# Reading a minibinder's interface with Cas6

The target was the CRISPR-associated endoribonuclease Cas6 from Streptomycetaceae.

Target sequence: MAGGSGTVEFGSPVGEIIEALAKDFATIPLLDWGGVALNINAVTRLVPPAFASGRARFRTVNPIAVKSEVTRAPDGSRRGGTWVLPGETGFDVALSHSLHRKAETFDCGSASLEAITWIGPQRSFSVVGHGTTTSGPVRWGKKTGAAVEVDVSGAPAALQALWSCGIGGATSAGFGWVRS

Starting minibinder: MKIELKNKFLGKSKIKIKRPKSKPIYLNALVKLYDKNGNEVEIVLQAVKYYPEEGIIELYSDPDKDKSVIFELL

A model of the two together, with the target as the first chain:
């Protein structure tokens, strides 16, 4: 990777974790990213908006990924449990429940889905397996999400937490990173 | 709260880090990279382990998925 530059964002609803990271990079401005060395030449703190009105409009930087909920059909077979896009069955419900669960996880009050707007082409992310099977390395794969604006109402602290850690599923894989 | 780090690629890392003894904090990260022509290459990271007592940050693959982040630059 010759001549490259970039940005890395870290986020957490727990500000102390982010302050600790900032101090570490001020002391040693190097990051070993899976065997790739990055020199950190600037650190900028991004404080979440107050959201004093109890309303937020989140715009995805990375596409949102939403997995529909699993249900059982009358014949006992499983339905759902698939990745869905805006407008598909189960998207709104799954996203709404995800917002509630994240607010509960951080004990920040409530968060409710008000509206979803699809705003652009979806982006794919490459996810590379590094395991080994009897037939060799796991091959490259992609996960598809949607670029959206999401209107959310709730406690200001819950909105700040969502801003800080992302919305939807697969946020550990970078989906649902937002700005407001 | 977020932080944004501006960075430059230095190349391959030869840093050897002893296994941390403390319990990690798991974080999410967004990485945006630019090639030599200024074209954006966006890389999505999986979980990041942060060991504040040792000052170590490492890539963490979900053990159940056996996946890690490999930079795919255009």
């Amino acid at each position: 990777m010759a001549g490259g530059s970039g940005t890395v964002e870290f986020g957490s609803p727990v500000g102390e974790i982010i302050e600790a990271l900032a101090k570490d990079f001020a002391t040693i401005p190097l990051l070993d990213w899976g065997g790739v060395a990055l020199n950190i030449n600037a650190v900028t703190r991004l404080v979440p908006p107050a959201f004093a009105s109890g309303r937020a409009r989140f715009r995805t930087v990375n596409p949102i990924a939403v997995k529909s909920e699993v249900t059982r059909a009358p014949d006992g077979s499983r339905r759902g449990g698939t990745w869905v896009l805006p407008g598909e069955t189960g998207f709104d419900v799954a996203l709404s429940h995800s917002l509630h669960r994240k607010a509960e996880t951080f004990d920040c009050g409530s968060a409710s889905l008000e509206a979803i707007t699809w705003i652009g082409p979806q982006r794919s992310f490459s996810v590379v397996g590094h395991g080994t099977t009897t037939s060799g390395p796991v091959r490259w794969g992609k996960k598809t999400g949607a670029a959206v604006e999401v209107d959310v109402s709730g406690a200001p602290a819950a909105l700040q937490a969502l801003w800080s850690c992302g919305i939807g599923g697969a946020t550990s894989a970078g989906f649902g990173w937002v700005r407001s | 709260m977020k932080i944004e780090l501006k960075n430059k690629f230095l190349g391959k890392s030869k840093i050897k880090i002893k296994r941390p003894k403390s319990k990690p904090i798991y974080l999410n990260a967004l990485v945006k990279l630019y090639d030599k022509n200024g074209n954006e290459v966006e890389i999505v990271l999986q979980a990041v382990k942060y060991y504040p007592e040792e000052g170590i940050i490492e890539l963490y693959s979900d053990p159940d998925k056996d996946k890690s982040v490999i930079f795919e630059l255009l």

Every structure and outcome here was predicted by computer modelling of the interface, not measured.

## The paired strands

We begin with Y34A, which was expected to leave affinity about the same. The binder's Tyr34 had rested against the target's Ser5 and Gly6. Alanine gave up that packing but kept the backbone hydrogen bond to Ser5, suggesting that the ring contributed little. The starting design remained the current lead.

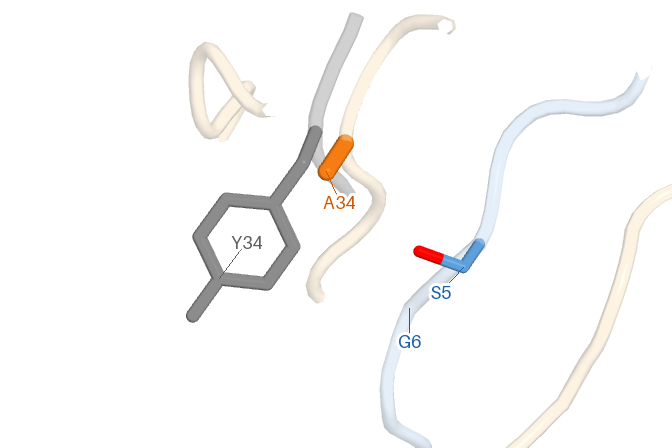
Y34A beside target Ser5 and Gly6, with the old side chain gray, the new one orange and target residues blue. In every panel, a dashed line is a polar contact in that particular model; the text counts only contacts that most of the models share.

The next step, K8Y+L27D, reduced predicted affinity and was dropped. Binder Lys8 had paired its backbone with target Asn39, while binder Leu27 lay against target Ile17. The variant could not be placed reliably. A charge beside isoleucine could be costly, but so could a ring at position 8.

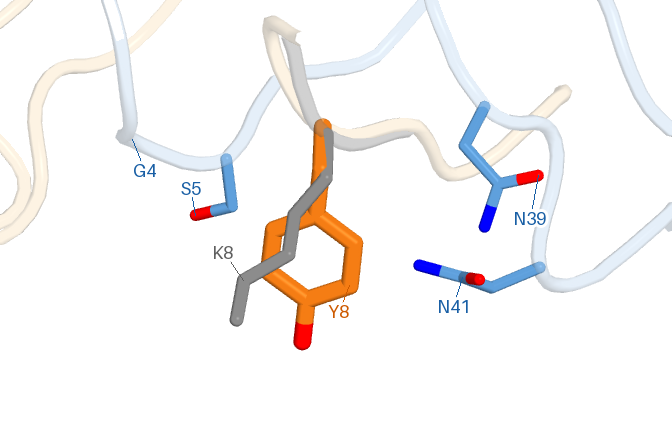
K8Y with target Gly4, Ser5, Asn39 and Asn41.

K32T was expected to enhance affinity, and it became the current lead. Binder Lys32 had held its positive charge near the target's Arg179. Threonine, which is neutral and suits strands, kept the backbone bond to target Thr7 and probably relieved that repulsion.

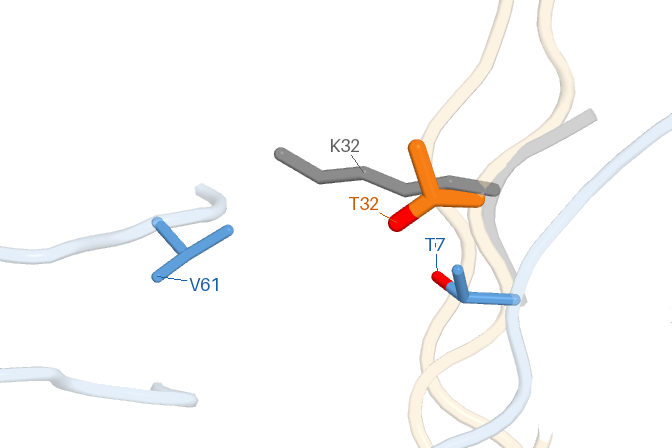
K32T with target Thr7 and Val61.

## The first strand and its adjoining loop

With S13D+K67Q, predicted affinity fell, so neither mutation stayed. The binder's Ser13 had nestled against target Asp32, Gly35 and Ala37. Aspartate kept only the backbone bond to Gly35, perhaps because the two acids repelled. Binder Gln67 also lost the lysine's glancing contact with target His130.

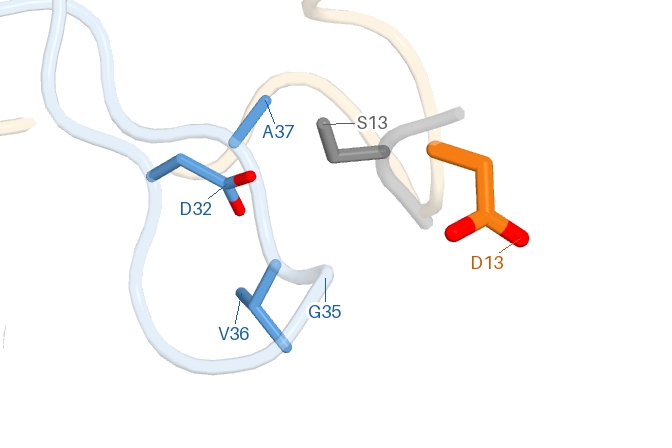
S13D with target Asp32, Gly35, Val36 and Ala37.

K2E+I3R was expected to reduce affinity sharply and was discarded. Binder Lys2 had lain against target Trp163 and Trp177 and hydrogen-bonded to the backbones of Trp163 and Val178. Binder Ile3 had sat among the target's Phe10, Ile18, Leu21 and Ala22. No dependable complex emerged, plausibly because the pair reversed one charge and pushed another into a hydrophobic patch.

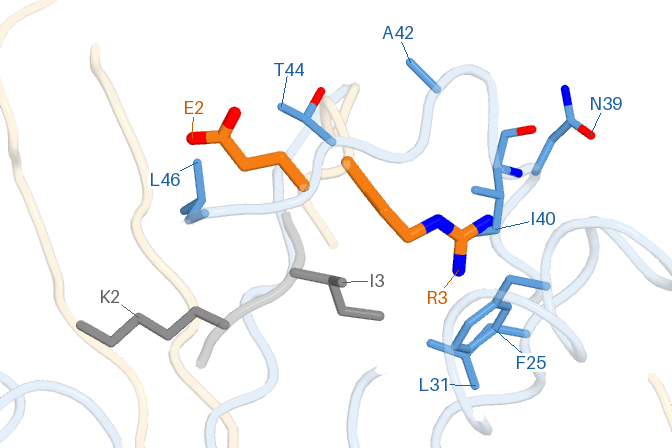
K2E+I3R laid onto the earlier design's pose, with target Phe25, Ile40, Thr44 and Leu46.

At the same positions, K2Y+I3W brought a large predicted loss of affinity and was also discarded. Again the binding geometry was uncertain. Hydrophobic character alone apparently did not suffice: tyrosine cannot mimic lysine's amine, and tryptophan may be too large for the isoleucine's space.

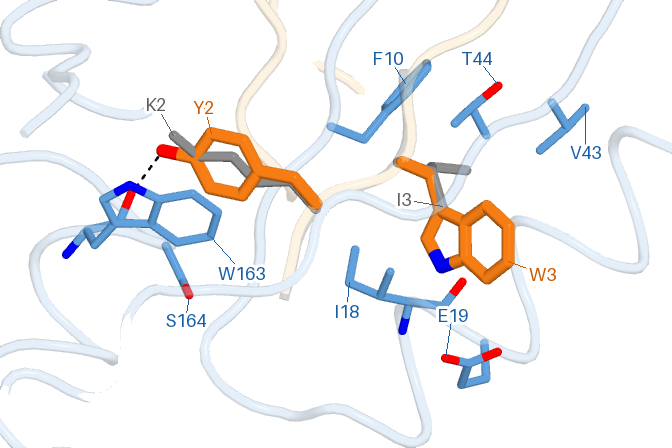
K2Y+I3W with target Phe10, Ile18, Trp163 and Ser164.

Then came L5V+K65L, which enhanced predicted affinity and was carried forward. Binder Val5 stopped packing against target Val8 but kept their backbone bond, along with its contacts to target Phe10, Phe25, Ile40 and Val43. Binder Ile3 now reached Phe25 and Val43 too, so the strand may have settled more snugly. Binder position 65 had no lasting target contact before or after, though the mutations were not tested separately.

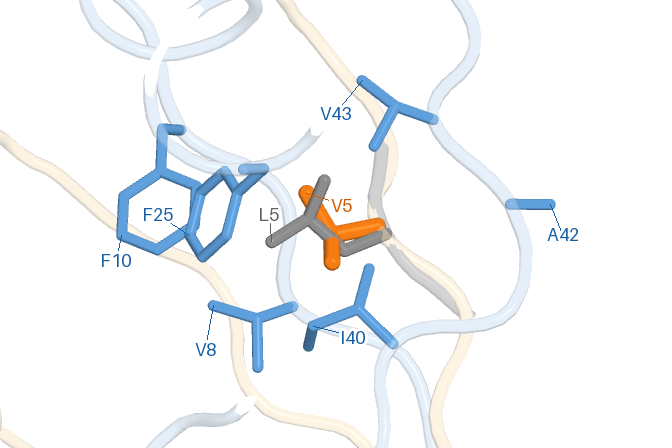
L5V among target Val8, Phe10, Phe25, Ile40 and Val43.

E4K+L10Y made little difference to expected affinity, and the current lead stood. Binder Lys4 removed a like-charge pairing with target Glu9, while binder Tyr10 traded contact with target Leu38 for target Leu30. Removing an apparent repulsion brought no net benefit in this combination.

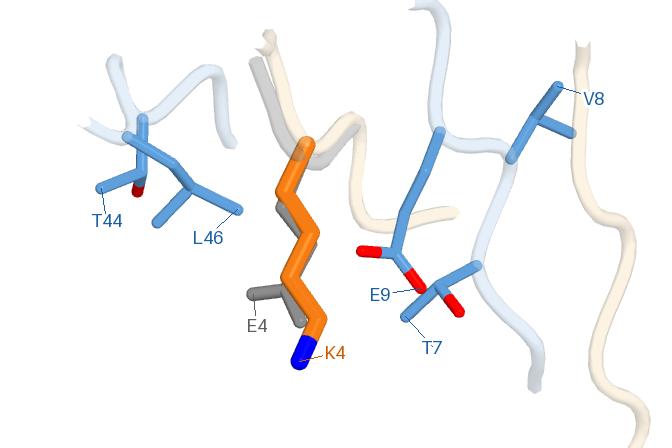
E4K with target Thr7, Glu9, Thr44 and Leu46.

## Around the target's Val61 and Trp177

L30V+L65A was expected to reduce affinity greatly and was set aside. The binder's Leu30 had touched target Glu9, Val61 and Trp177. The shorter valine kept the backbone bond to Glu9 but packed only against Trp177. Binder position 65 still made no steady contact. Lost reach is a plausible explanation, although an indirect effect of alanine cannot be excluded.

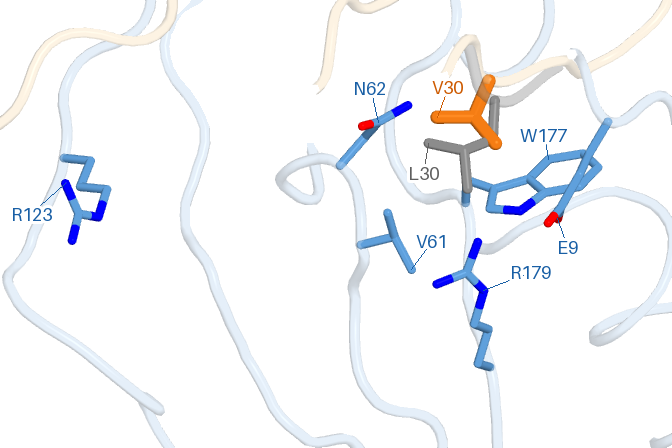
L30V with target Glu9, Val61 and Trp177.

After E40R+L65K, predicted affinity was essentially unchanged, and neither mutation was kept. Neither binder position engaged the target consistently, before or after. Restoring lysine without evident cost hinted that position 65 mattered little in the earlier pairs, unless Arg40 compensated.

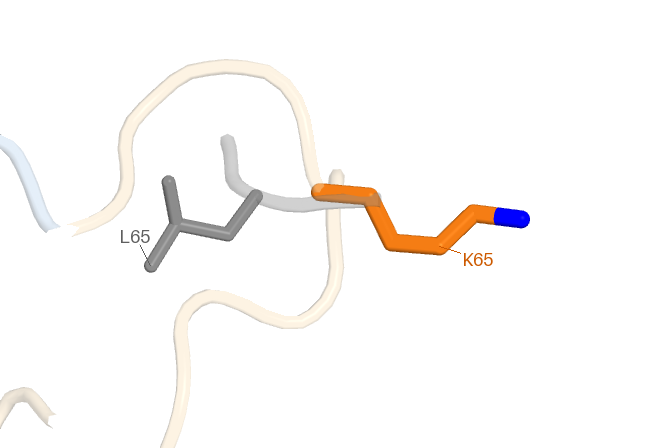
L65K with the old binder laid onto the new pose and no target residue near enough to draw.

I43K left expected affinity level and was not adopted. Binder Ile43 had had no steady partner. Lysine reached target Val61 but also approached the positive target Arg179, so packing and repulsion may have cancelled.

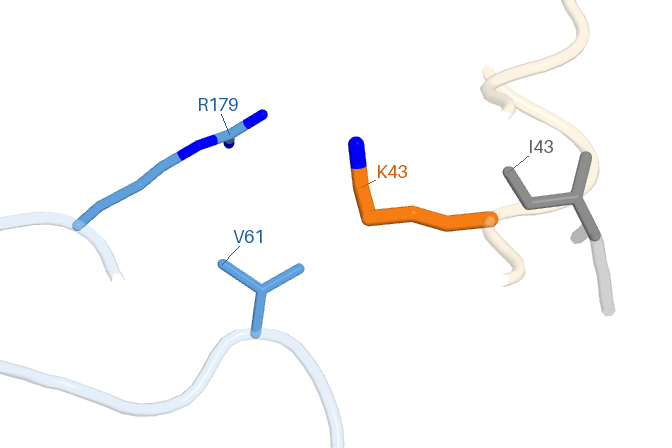
I43K with target Val61 and Arg179, the old binder laid onto the new pose.

For N28L+L30W, the prediction was a steep reduction in affinity, so the current lead held. Binder Asn28 had hydrogen-bonded to the target backbone at Gly11 and Cys165, and leucine lost both bonds. Binder Trp30 kept its predecessor's contacts and added target Asn62. The missing bonds, crowding by the ring, or both could have been responsible.

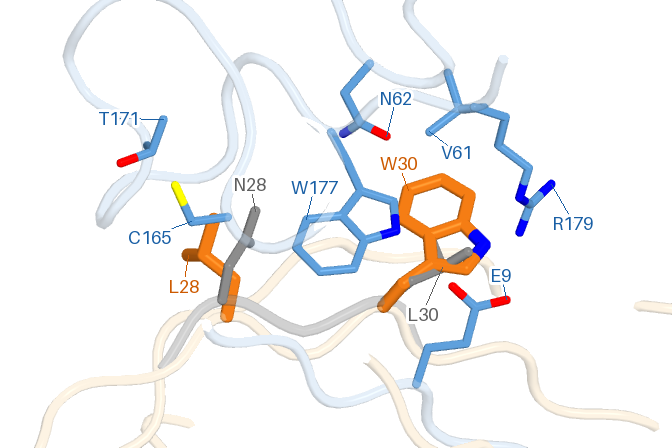
N28L+L30W with target Glu9, Val61, Asn62, Cys165 and Trp177.

## Along the target's Trp33 to Asn41

K8Y+G11L was expected to reduce affinity and went no further. The binder shifted: its residue 8 switched backbone partners from target Asn39 to Gly3, and its residue 11 from target Ala37 to Gly35. Even binder Met1 moved from target Ser12 to Phe10. The bulkier pair seemed to disturb the strand's alignment.

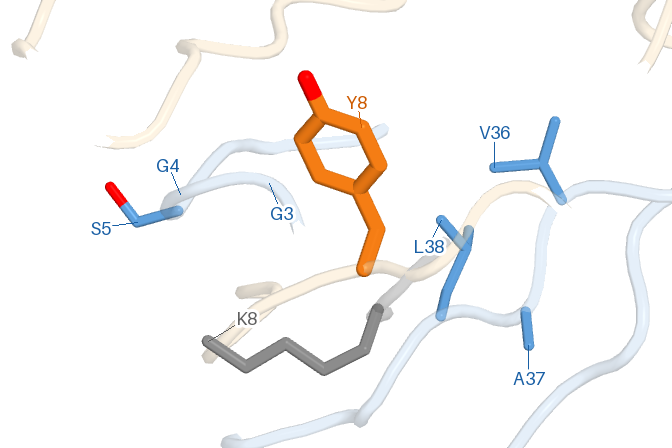
K8Y with target Gly3, Gly4, Val36 and Leu38, the old binder laid onto the new pose.

V31A+Q46V enhanced predicted affinity, and both mutations entered the current lead. Binder Ala31 still touched target Trp33 but released target Val8, which binder Leu59 picked up. Binder Val46 kept the packing against Trp33, lost glutamine's hydrogen bond to it and gained a backbone bond to target Gly174. Together, the smaller nonpolar side chains may have fitted better around the ring.

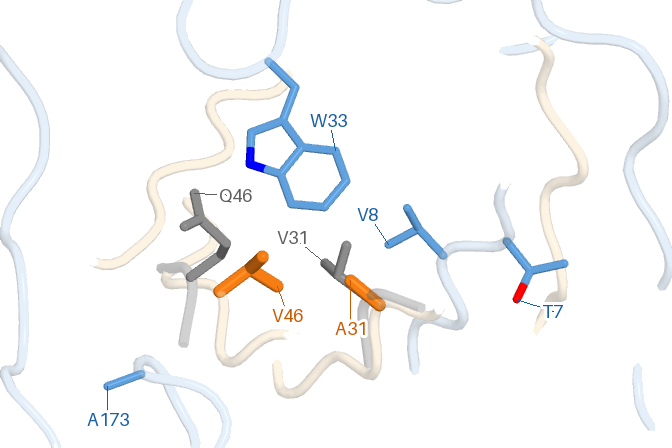
V31A+Q46V with target Thr7, Val8, Trp33 and Ala173.

The following step, N7F+I57A, had no clear effect on expected affinity and was not retained. Binder Phe7 added packing with target Ser5, Thr7 and Val8. Binder Ala57 lost target Leu21 and Leu31 but gained a backbone bond to target Asp32. Elsewhere, backbone pairing with target Ala37 disappeared, so gains and losses perhaps balanced.

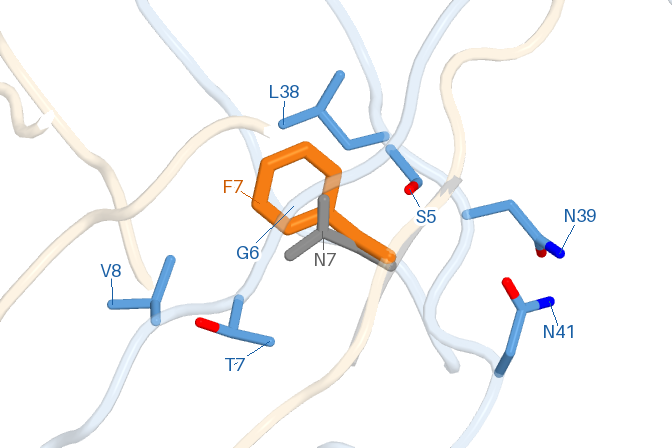
N7F with target Ser5, Gly6, Thr7, Val8 and Leu38.

With K8T+I15P, predicted affinity held steady, as did the current lead. Binder Thr8 preserved the backbone pairing with target Asn39 and added hydrogen bonds to target Asn41, while binder Pro15 lost contact with target Leu30. Position 8 thus appeared not to require lysine.

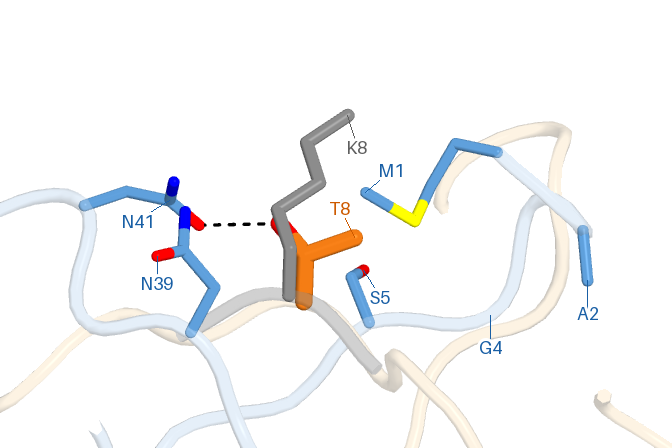
K8T with target Gly4, Ser5, Asn39 and Asn41.

V46I+D66L was expected to enhance affinity, and both mutations were kept. Binder Ile46 stayed against target Trp33, though its backbone bond to target Gly174 was gone. In the binder's helix, Asp66 had lacked a steady partner, whereas leucine reached target Trp33 and Gly34. The pair probably gave that tryptophan a fuller hydrophobic cover.

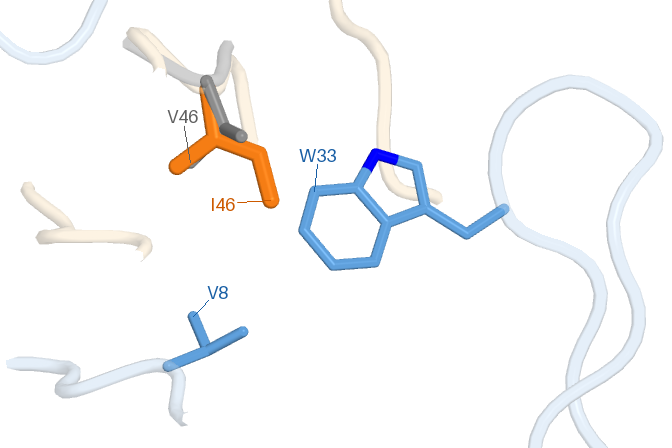
V46I with target Val8 and Trp33.

## The whole interface

That step gave the best design overall, carrying L5V+V31A+K32T+Q46I+K65L+D66L, with predicted affinity far above that of the start.

Final sequence: MKIEVKNKFLGKSKIKIKRPKSKPIYLNALATLYDKNGNEVEIVLIAVKYYPEEGIIELYSDPDLLKSVIFELL

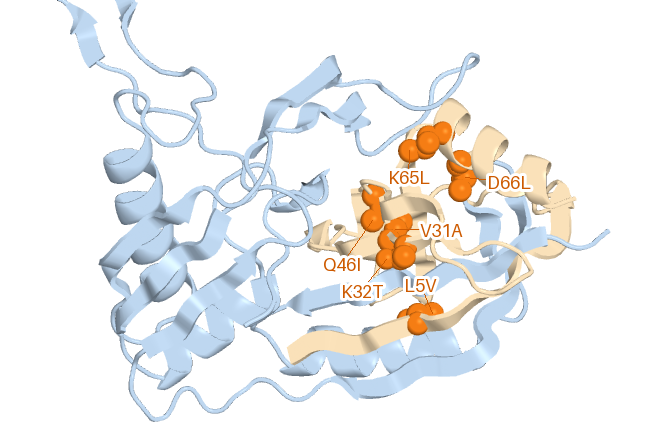
The final complex, with the target pale blue, the binder pale orange and side chains that differ from the start as orange spheres.

So what did this target want? The predictions favored a first binder strand paired by its backbone with target strands on both sides. Along it, they favored lysine at position 2 to bond with the target backbone, and compact aliphatic side chains at 3 and 5 against target Phe10 and Phe25. Near target Trp177, the preferred binder combination was a hydrogen-bonding Asn28 and a medium-sized, nonpolar Leu30. Around target Trp33, it was the binder's small Ala31 with hydrophobic Ile46 and Leu66. The clearest single lesson was a neutral threonine at binder position 32, near target Arg179.

The warnings all came from paired mutations, so individual blame remained uncertain. The predictions most strongly disfavored an acid at binder position 2 with arginine at 3, aromatics at both, and the pairs that shortened or enlarged binder Leu30. They also favored avoiding bulky residues at binder positions 8 and 11 together, and keeping acids away from the target's Asp32 and Ile17.